Client: What surface does this minibinder cover on its target, a bacterial rRNA small subunit methyltransferase F RNA-binding PUA-like domain-containing protein?

Target: MLVSVSLPEQQAVLEYWSTRFGVPSTALAGLRFLVRGKNFWAITELTGLEEPLAVLKVEAAGLPFLRKRRGVWKPTTAALLLLGDTVTKNVIDLSEETVDPFLRGKTLPGPFPVEGGYVAVRYEEKMLGCALLGKAGLKSQLPRAWVETLLSGRPGMDEDV

Starting binder: MTRVELILQLGAAKRFPFVIIAESEEDAAKFLKLFLKNSKDLTEEDREVIKKEIEKLEKEIKQ

Predicted complex (target, then binder):
Amino acid sequence: MLVSVSLPEQQAVLEYWSTRFGVPSTALAGLRFLVRGKNFWAITELTGLEEPLAVLKVEAAGLPFLRKRRGVWKPTTAALLLLGDTVTKNVIDLSEETVDPFLRGKTLPGPFPVEGGYVAVRYEEKMLGCALLGKAGLKSQLPRAWVETLLSGRPGMDEDV
Amino acid sequence: MTRVELILQLGAAKRFPFVIIAESEEDAAKFLKLFLKNSKDLTEEDREVIKKEIEKLEKEIKQ
């Protein structure tokens, strides 16, 4: 059942974004967070949602925002795109040389000046989304459809098809 | 019945699309009716978008 987060859960969500990614609470103002199992969604706070969410079987509402994983949280690419420039910590700026291999799923070797685990990646000052920084390096966590969109606007797209 | 995904562009939702995934057209229509009844944030344009979607869903229920 999809339910609004408790007050402690809301505080934990805000603290995660602040601590991990430097996102101020003001950037998350006006959002209602919903949870079902290990998945969190965000929707604009609107009056009148409480009753229909409580009495009807809704599988999802709003934008996917976070996922709980074994002992850690994973940001969604959708959330990172929405938050954009408010993401100031654990951000890796890709270069012209690294963005294309990254988008194609290659592991980029380190070191990177960020904490390991789920991080944000940018290119030309634009948020691209979520990546995973492990011992072997940085690997894309971008959704496939988003990658296809990004690659369709780049030179040399046809050489991969 | 199959699952029903609602994606509406509501001005009151600002930068978010209004997205709901319900288990049936009947549940989707009931959701929108309750939301429309209870909301204080919707513009006339938003209310019309929701009403048209309810009408569409109700036609699909009657099939």

Consultant: It covers a strand edge at target E59 to G62 and a neighboring hydrophobic patch that includes L46, L49, P52, L53 and L56. The binder's second strand pairs with that edge, and its first helix lies across the patch. All structures and binding effects here are computed predictions, not measurements.

Client: What does the binder edit pair E23->Q/F31->H do?

Consultant: Binder E23, in a loop, touches target K57 near the like-charged E59, while F31, on the helix, rests against target L49, P52, L53, L56 and V58. Predicted affinity falls sharply, and no reliable bound arrangement emerges. A polar ring probably suits that greasy patch poorly, though the two edits are not separated.

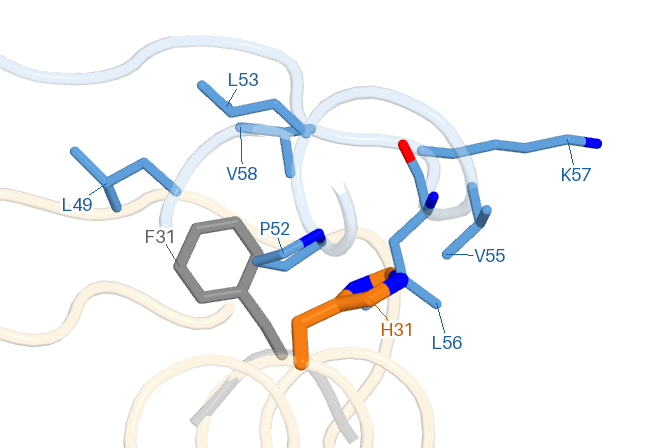
F31->H, overlaid on the starting pose near target L49, P52, L53 and L56, with the old side chain gray, the new one orange and target residues blue. Each close-up shows one of several predicted models, with close polar atoms joined by dashes; only those that persist from model to model count as bonds in the text.

Client: And F35->N?

Consultant: Binder F35, a helical turn along, lies against target L46, G48 and L49. This variant is expected to be a much weaker binder. Its placement is uncertain, but a small polar amide presumably cannot replace the ring's broad nonpolar surface.

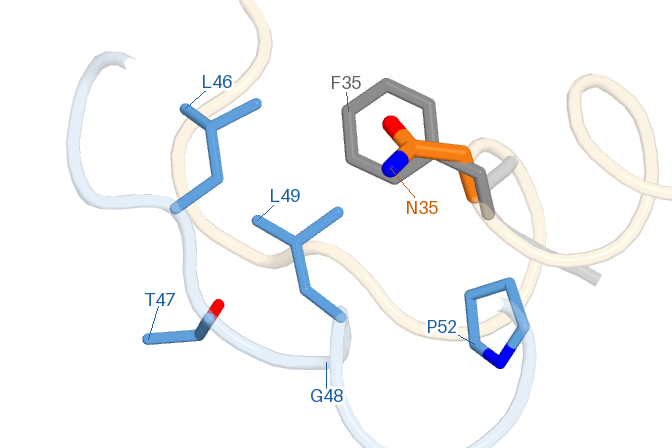
F35->N beside target L46, G48 and L49.

Client: How about F35->S?

Consultant: This removes the same ring from target L46, G48 and L49. Computed binding goes down steeply, with no dependable pose. Serine is smaller still and likely leaves those leucines uncovered.

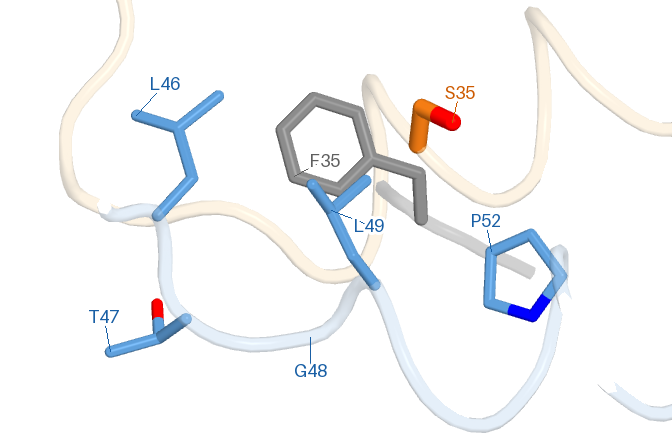
F35->S beside target L46, G48 and L49.

Client: What happens with L34->R/F35->A?

Consultant: Besides F35, this replaces its helix neighbor L34, which touches target E51 and P52. The pair is expected to hurt badly, and the new contacts cannot be trusted. Losing the ring could be explanation enough, although arginine may contribute.

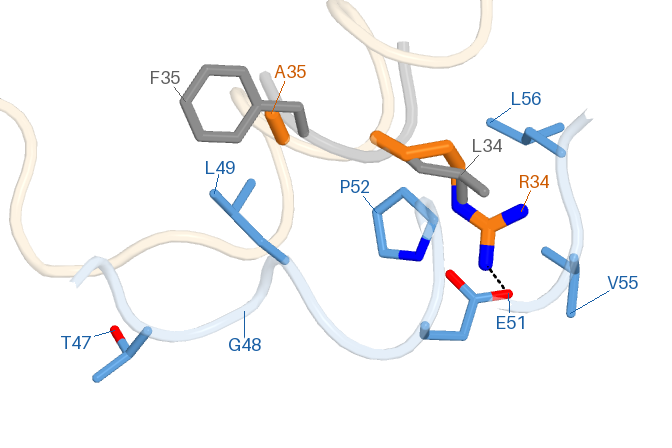
L34->R/F35->A near target G48, L49, E51 and P52.

Client: What about D41->N?

Consultant: Binder D41, in a loop, touches target L46 and T47 and hydrogen-bonds to T47's side chain and backbone. Predicted affinity is about unchanged, so the starting design remains the running best. Asparagine keeps only hydrogen bonding to T47, suggesting that the charge and the other contacts matter little.

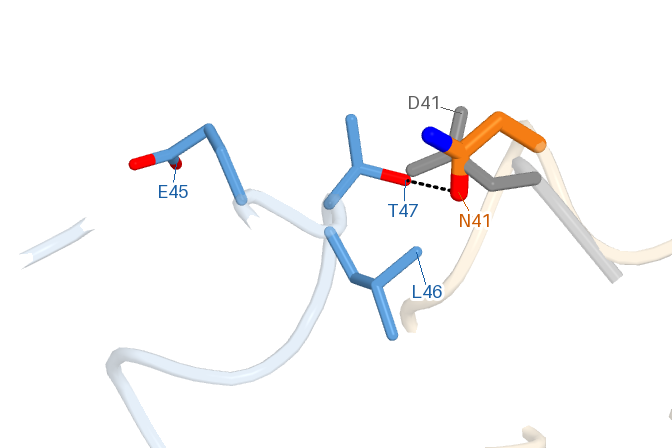
D41->N near target L46 and T47.

Client: And I21->V/D41->H?

Consultant: Binder I21 pairs its backbone with target E59 and A60 and leans on both, while D41 holds target T47 as before. Predicted affinity rises, making this the running best. V21 keeps the strand pairing and the packing against A60. H41 rests on T47 without hydrogen bonds, and binder S39 loses its bond to T47's backbone. These contacts do not explain the gain, and neither edit can take sole credit.

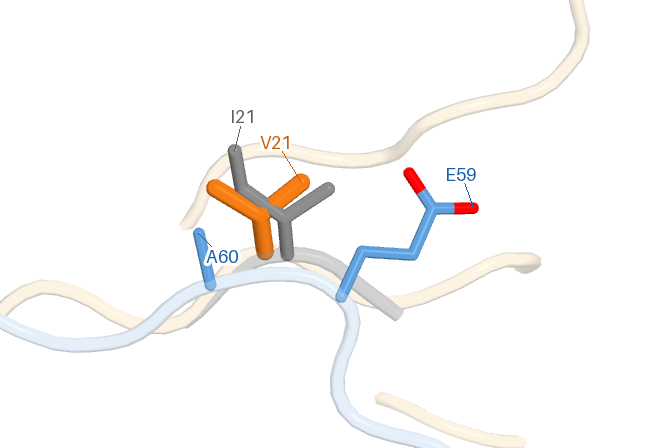
I21->V beside target E59 and A60.

Client: On that background, what does A13->N/F31->I do?

Consultant: Binder A13, in a loop, touches target T44, and F31 sits in the hydrophobic patch. Computed binding goes down by a wide margin, leaving no credible pose. Branched isoleucine may fit poorly where a flat ring lay, but asparagine could also be responsible.

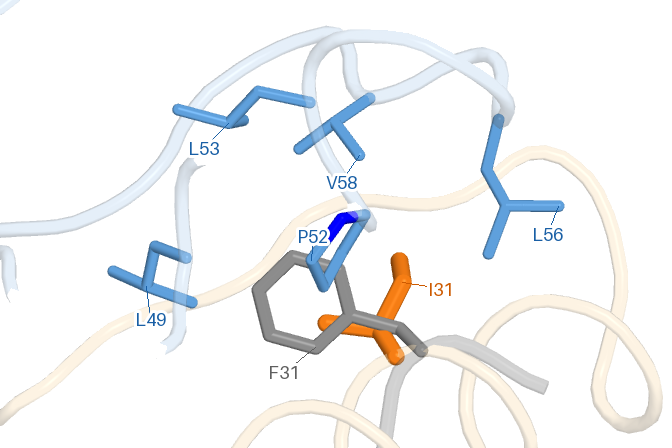
F31->I among target L49, P52, L53, L56 and V58.

Client: How does F16->Y/F35->L fare?

Consultant: Binder F16 reaches from a loop into a pocket of target L31, A42, I43, L63 and L82, while F35 covers target L46, G48 and L49. Predicted affinity falls a long way, and the binder cannot be placed with confidence. Burying a hydroxyl, shrinking residue 35, or both could be the cause.

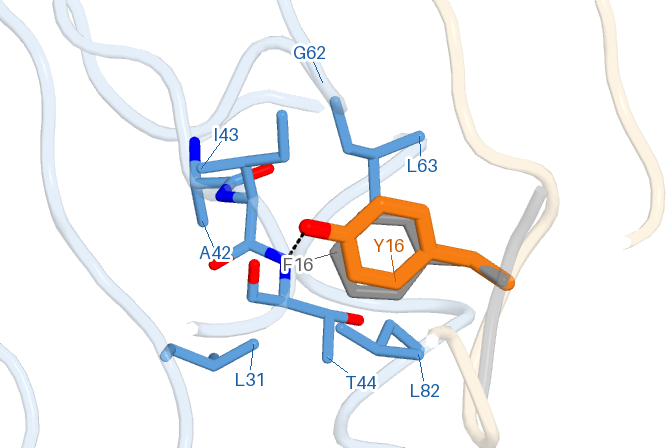
F16->Y among target L31, A42, I43, L63 and L82.

Client: And E23->Y/F31->L?

Consultant: In the running best, E23 touches target K57 and E59, and F31 spans the patch around target L49. The result is expected to be a far weaker binder, again without a reliable pose. Hydrophobicity alone may not suffice at binder position 31, though the tyrosine clouds that inference.

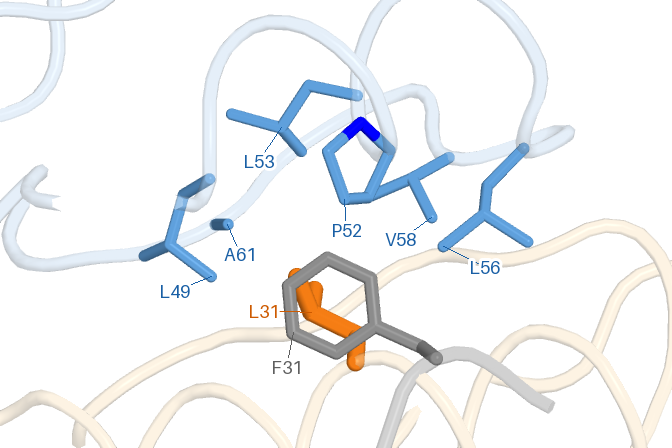
F31->L among target L49, P52, L53, L56 and V58.

Client: What does A22->L do?

Consultant: Binder A22, on the pairing strand, only grazes target K57. Computed binding goes up greatly, and the edit joins the running best. Leucine reaches target L56, probably extending the nonpolar seam where alanine was too short.

The surroundings shift too. Binder D27 now meets target L56, binder L34 meets target E51, and binder E23 forms a salt bridge with target K57. Meanwhile, binder R3 gives up its packing and salt bridge with target E59, and binder I20 leaves target A61, apparently affordable losses.

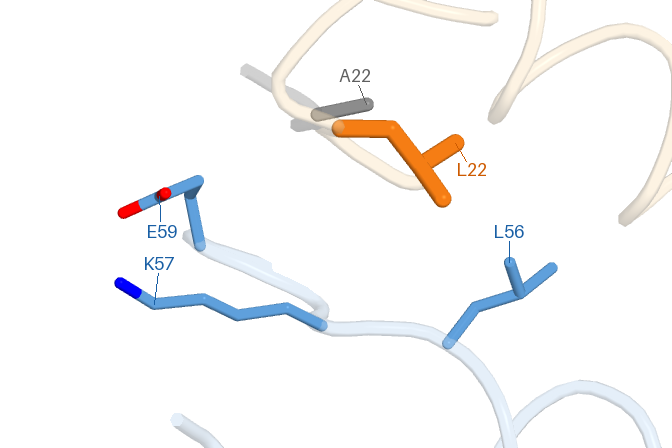
A22->L near target L56, K57 and E59.

Client: What about E5->K?

Consultant: Binder E5, on the first strand, has no lasting contact with the target. Predicted affinity holds about level, and the edit is not kept. Lysine makes no lasting contact either, which likely explains why reversing the charge matters so little.

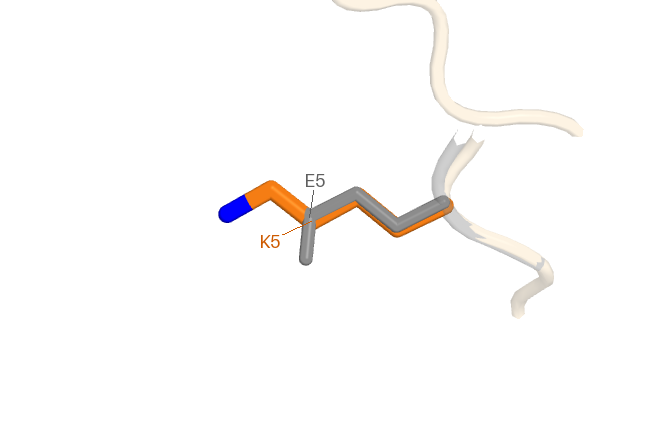
E5->K, with no target residue near enough to show.

Client: And F31->H by itself?

Consultant: Binder F31 now lies against target L49, P52, L53 and L56. The edit is expected to hurt, so phenylalanine stays. Histidine retains P52, L53 and L56 but loses L49, and binder D27 slips off target L56. With the edit isolated, it appears that a smaller, more polar ring covers this patch less well.

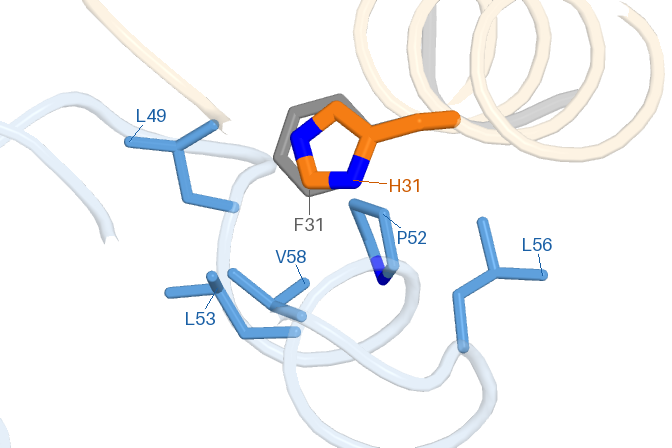
F31->H among target L49, P52, L53 and L56.

Client: How does L34->I compare?

Consultant: Binder L34 touches target E51 and P52. Computed binding scarcely moves, and leucine stays. Isoleucine meets the same residues, so this spot at the patch's rim seems to accept either shape.

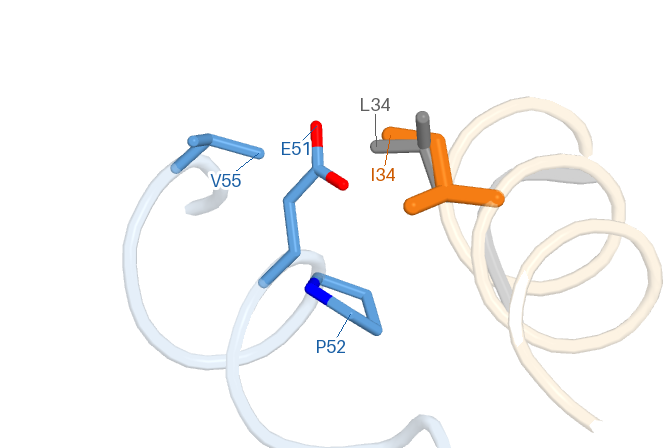
L34->I near target E51, P52 and V55.

Client: What happens with F16->L?

Consultant: Binder F16 occupies the pocket of target L31, A42, I43, L63 and L82. Predicted affinity is much the same, and the running best stands. Leucine reaches all those residues, suggesting that the pocket accepts nonpolar bulk without requiring a ring.

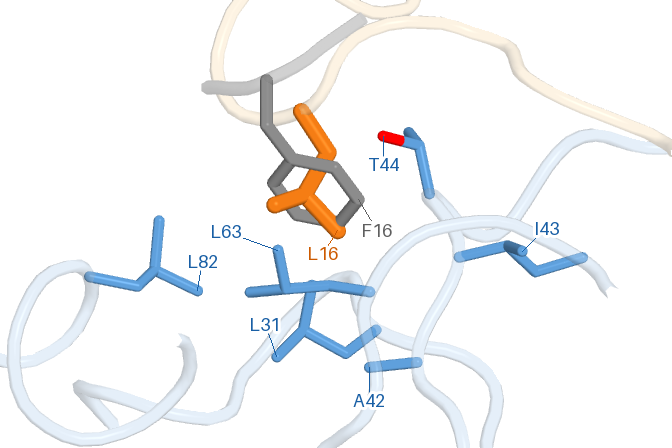
F16->L among target L31, A42, I43, L63 and L82.

Client: And the two together, F16->L/L34->I?

Consultant: The original side chains fill that pocket and touch target E51 and P52, respectively. The combination is expected neither to help nor to hurt appreciably, and is not carried forward. Both replacements preserve their contacts, consistent with independent, conservative swaps.

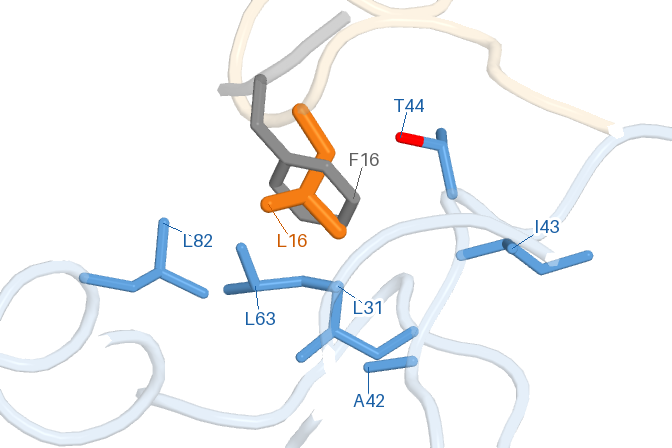
F16->L from the paired edit, near target L31, I43, L63 and L82.

Client: What does K37->R do?

Consultant: Binder K37, on the helix, makes no persistent target contact. Computed binding stays about where it was, so lysine is retained. Arginine forms a salt bridge with target E51, but binder L34 loses its contact with that residue. The effects may cancel, or an exposed bridge may simply be worth little.

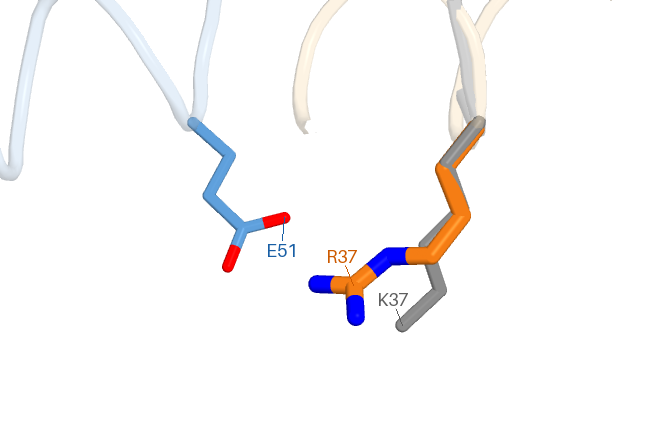
K37->R beside target E51.

Client: Which design comes out best overall?

Consultant: The one carrying I21->V/A22->L/D41->H, which is expected to be a much stronger binder than the start and has a confidently modelled interface.

Its sequence: MTRVELILQLGAAKRFPFVIVLESEEDAAKFLKLFLKNSKHLTEEDREVIKKEIEKLEKEIKQ

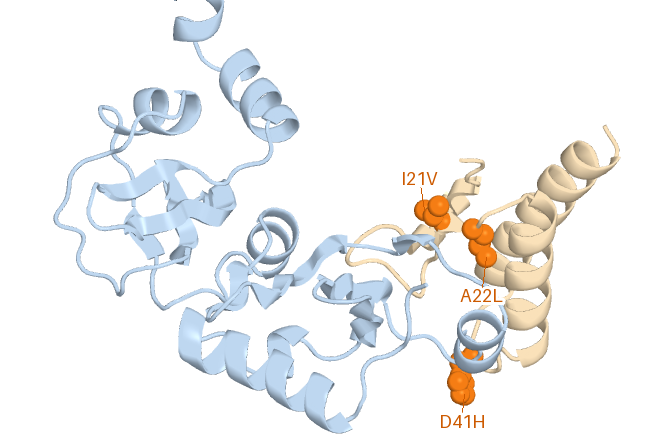
The whole final complex, target pale blue and binder pale orange, with the side chains from I21->V/A22->L/D41->H as orange spheres.

Client: So what does this target want from a binder?

Consultant: The predictions favor a paired strand flanked by hydrophobic side chains. Binder V19 and V21 supply backbone hydrogen bonds to target G62, E59 and A60, while binder F18 and I20, both untested, cover target I43, L46, L49 and V58. Leucine at binder position 22, reaching target L56, gives the clearest predicted gain.

On the binder's helix, they favor phenylalanine at 31 and 35, on either side of target L49. Binder position 16 accepts phenylalanine or leucine, and 34 accepts leucine or isoleucine. Position 41 need not be acidic, though histidine there is favored only as a pair with V21.

They argue against small polar residues at 35 and histidine at 31. Aliphatic replacements at either site, and tyrosine at 16, look risky but appear only in paired edits. Reversing the charge at binder position 5 or adding a salt bridge from 37 brings no predicted benefit.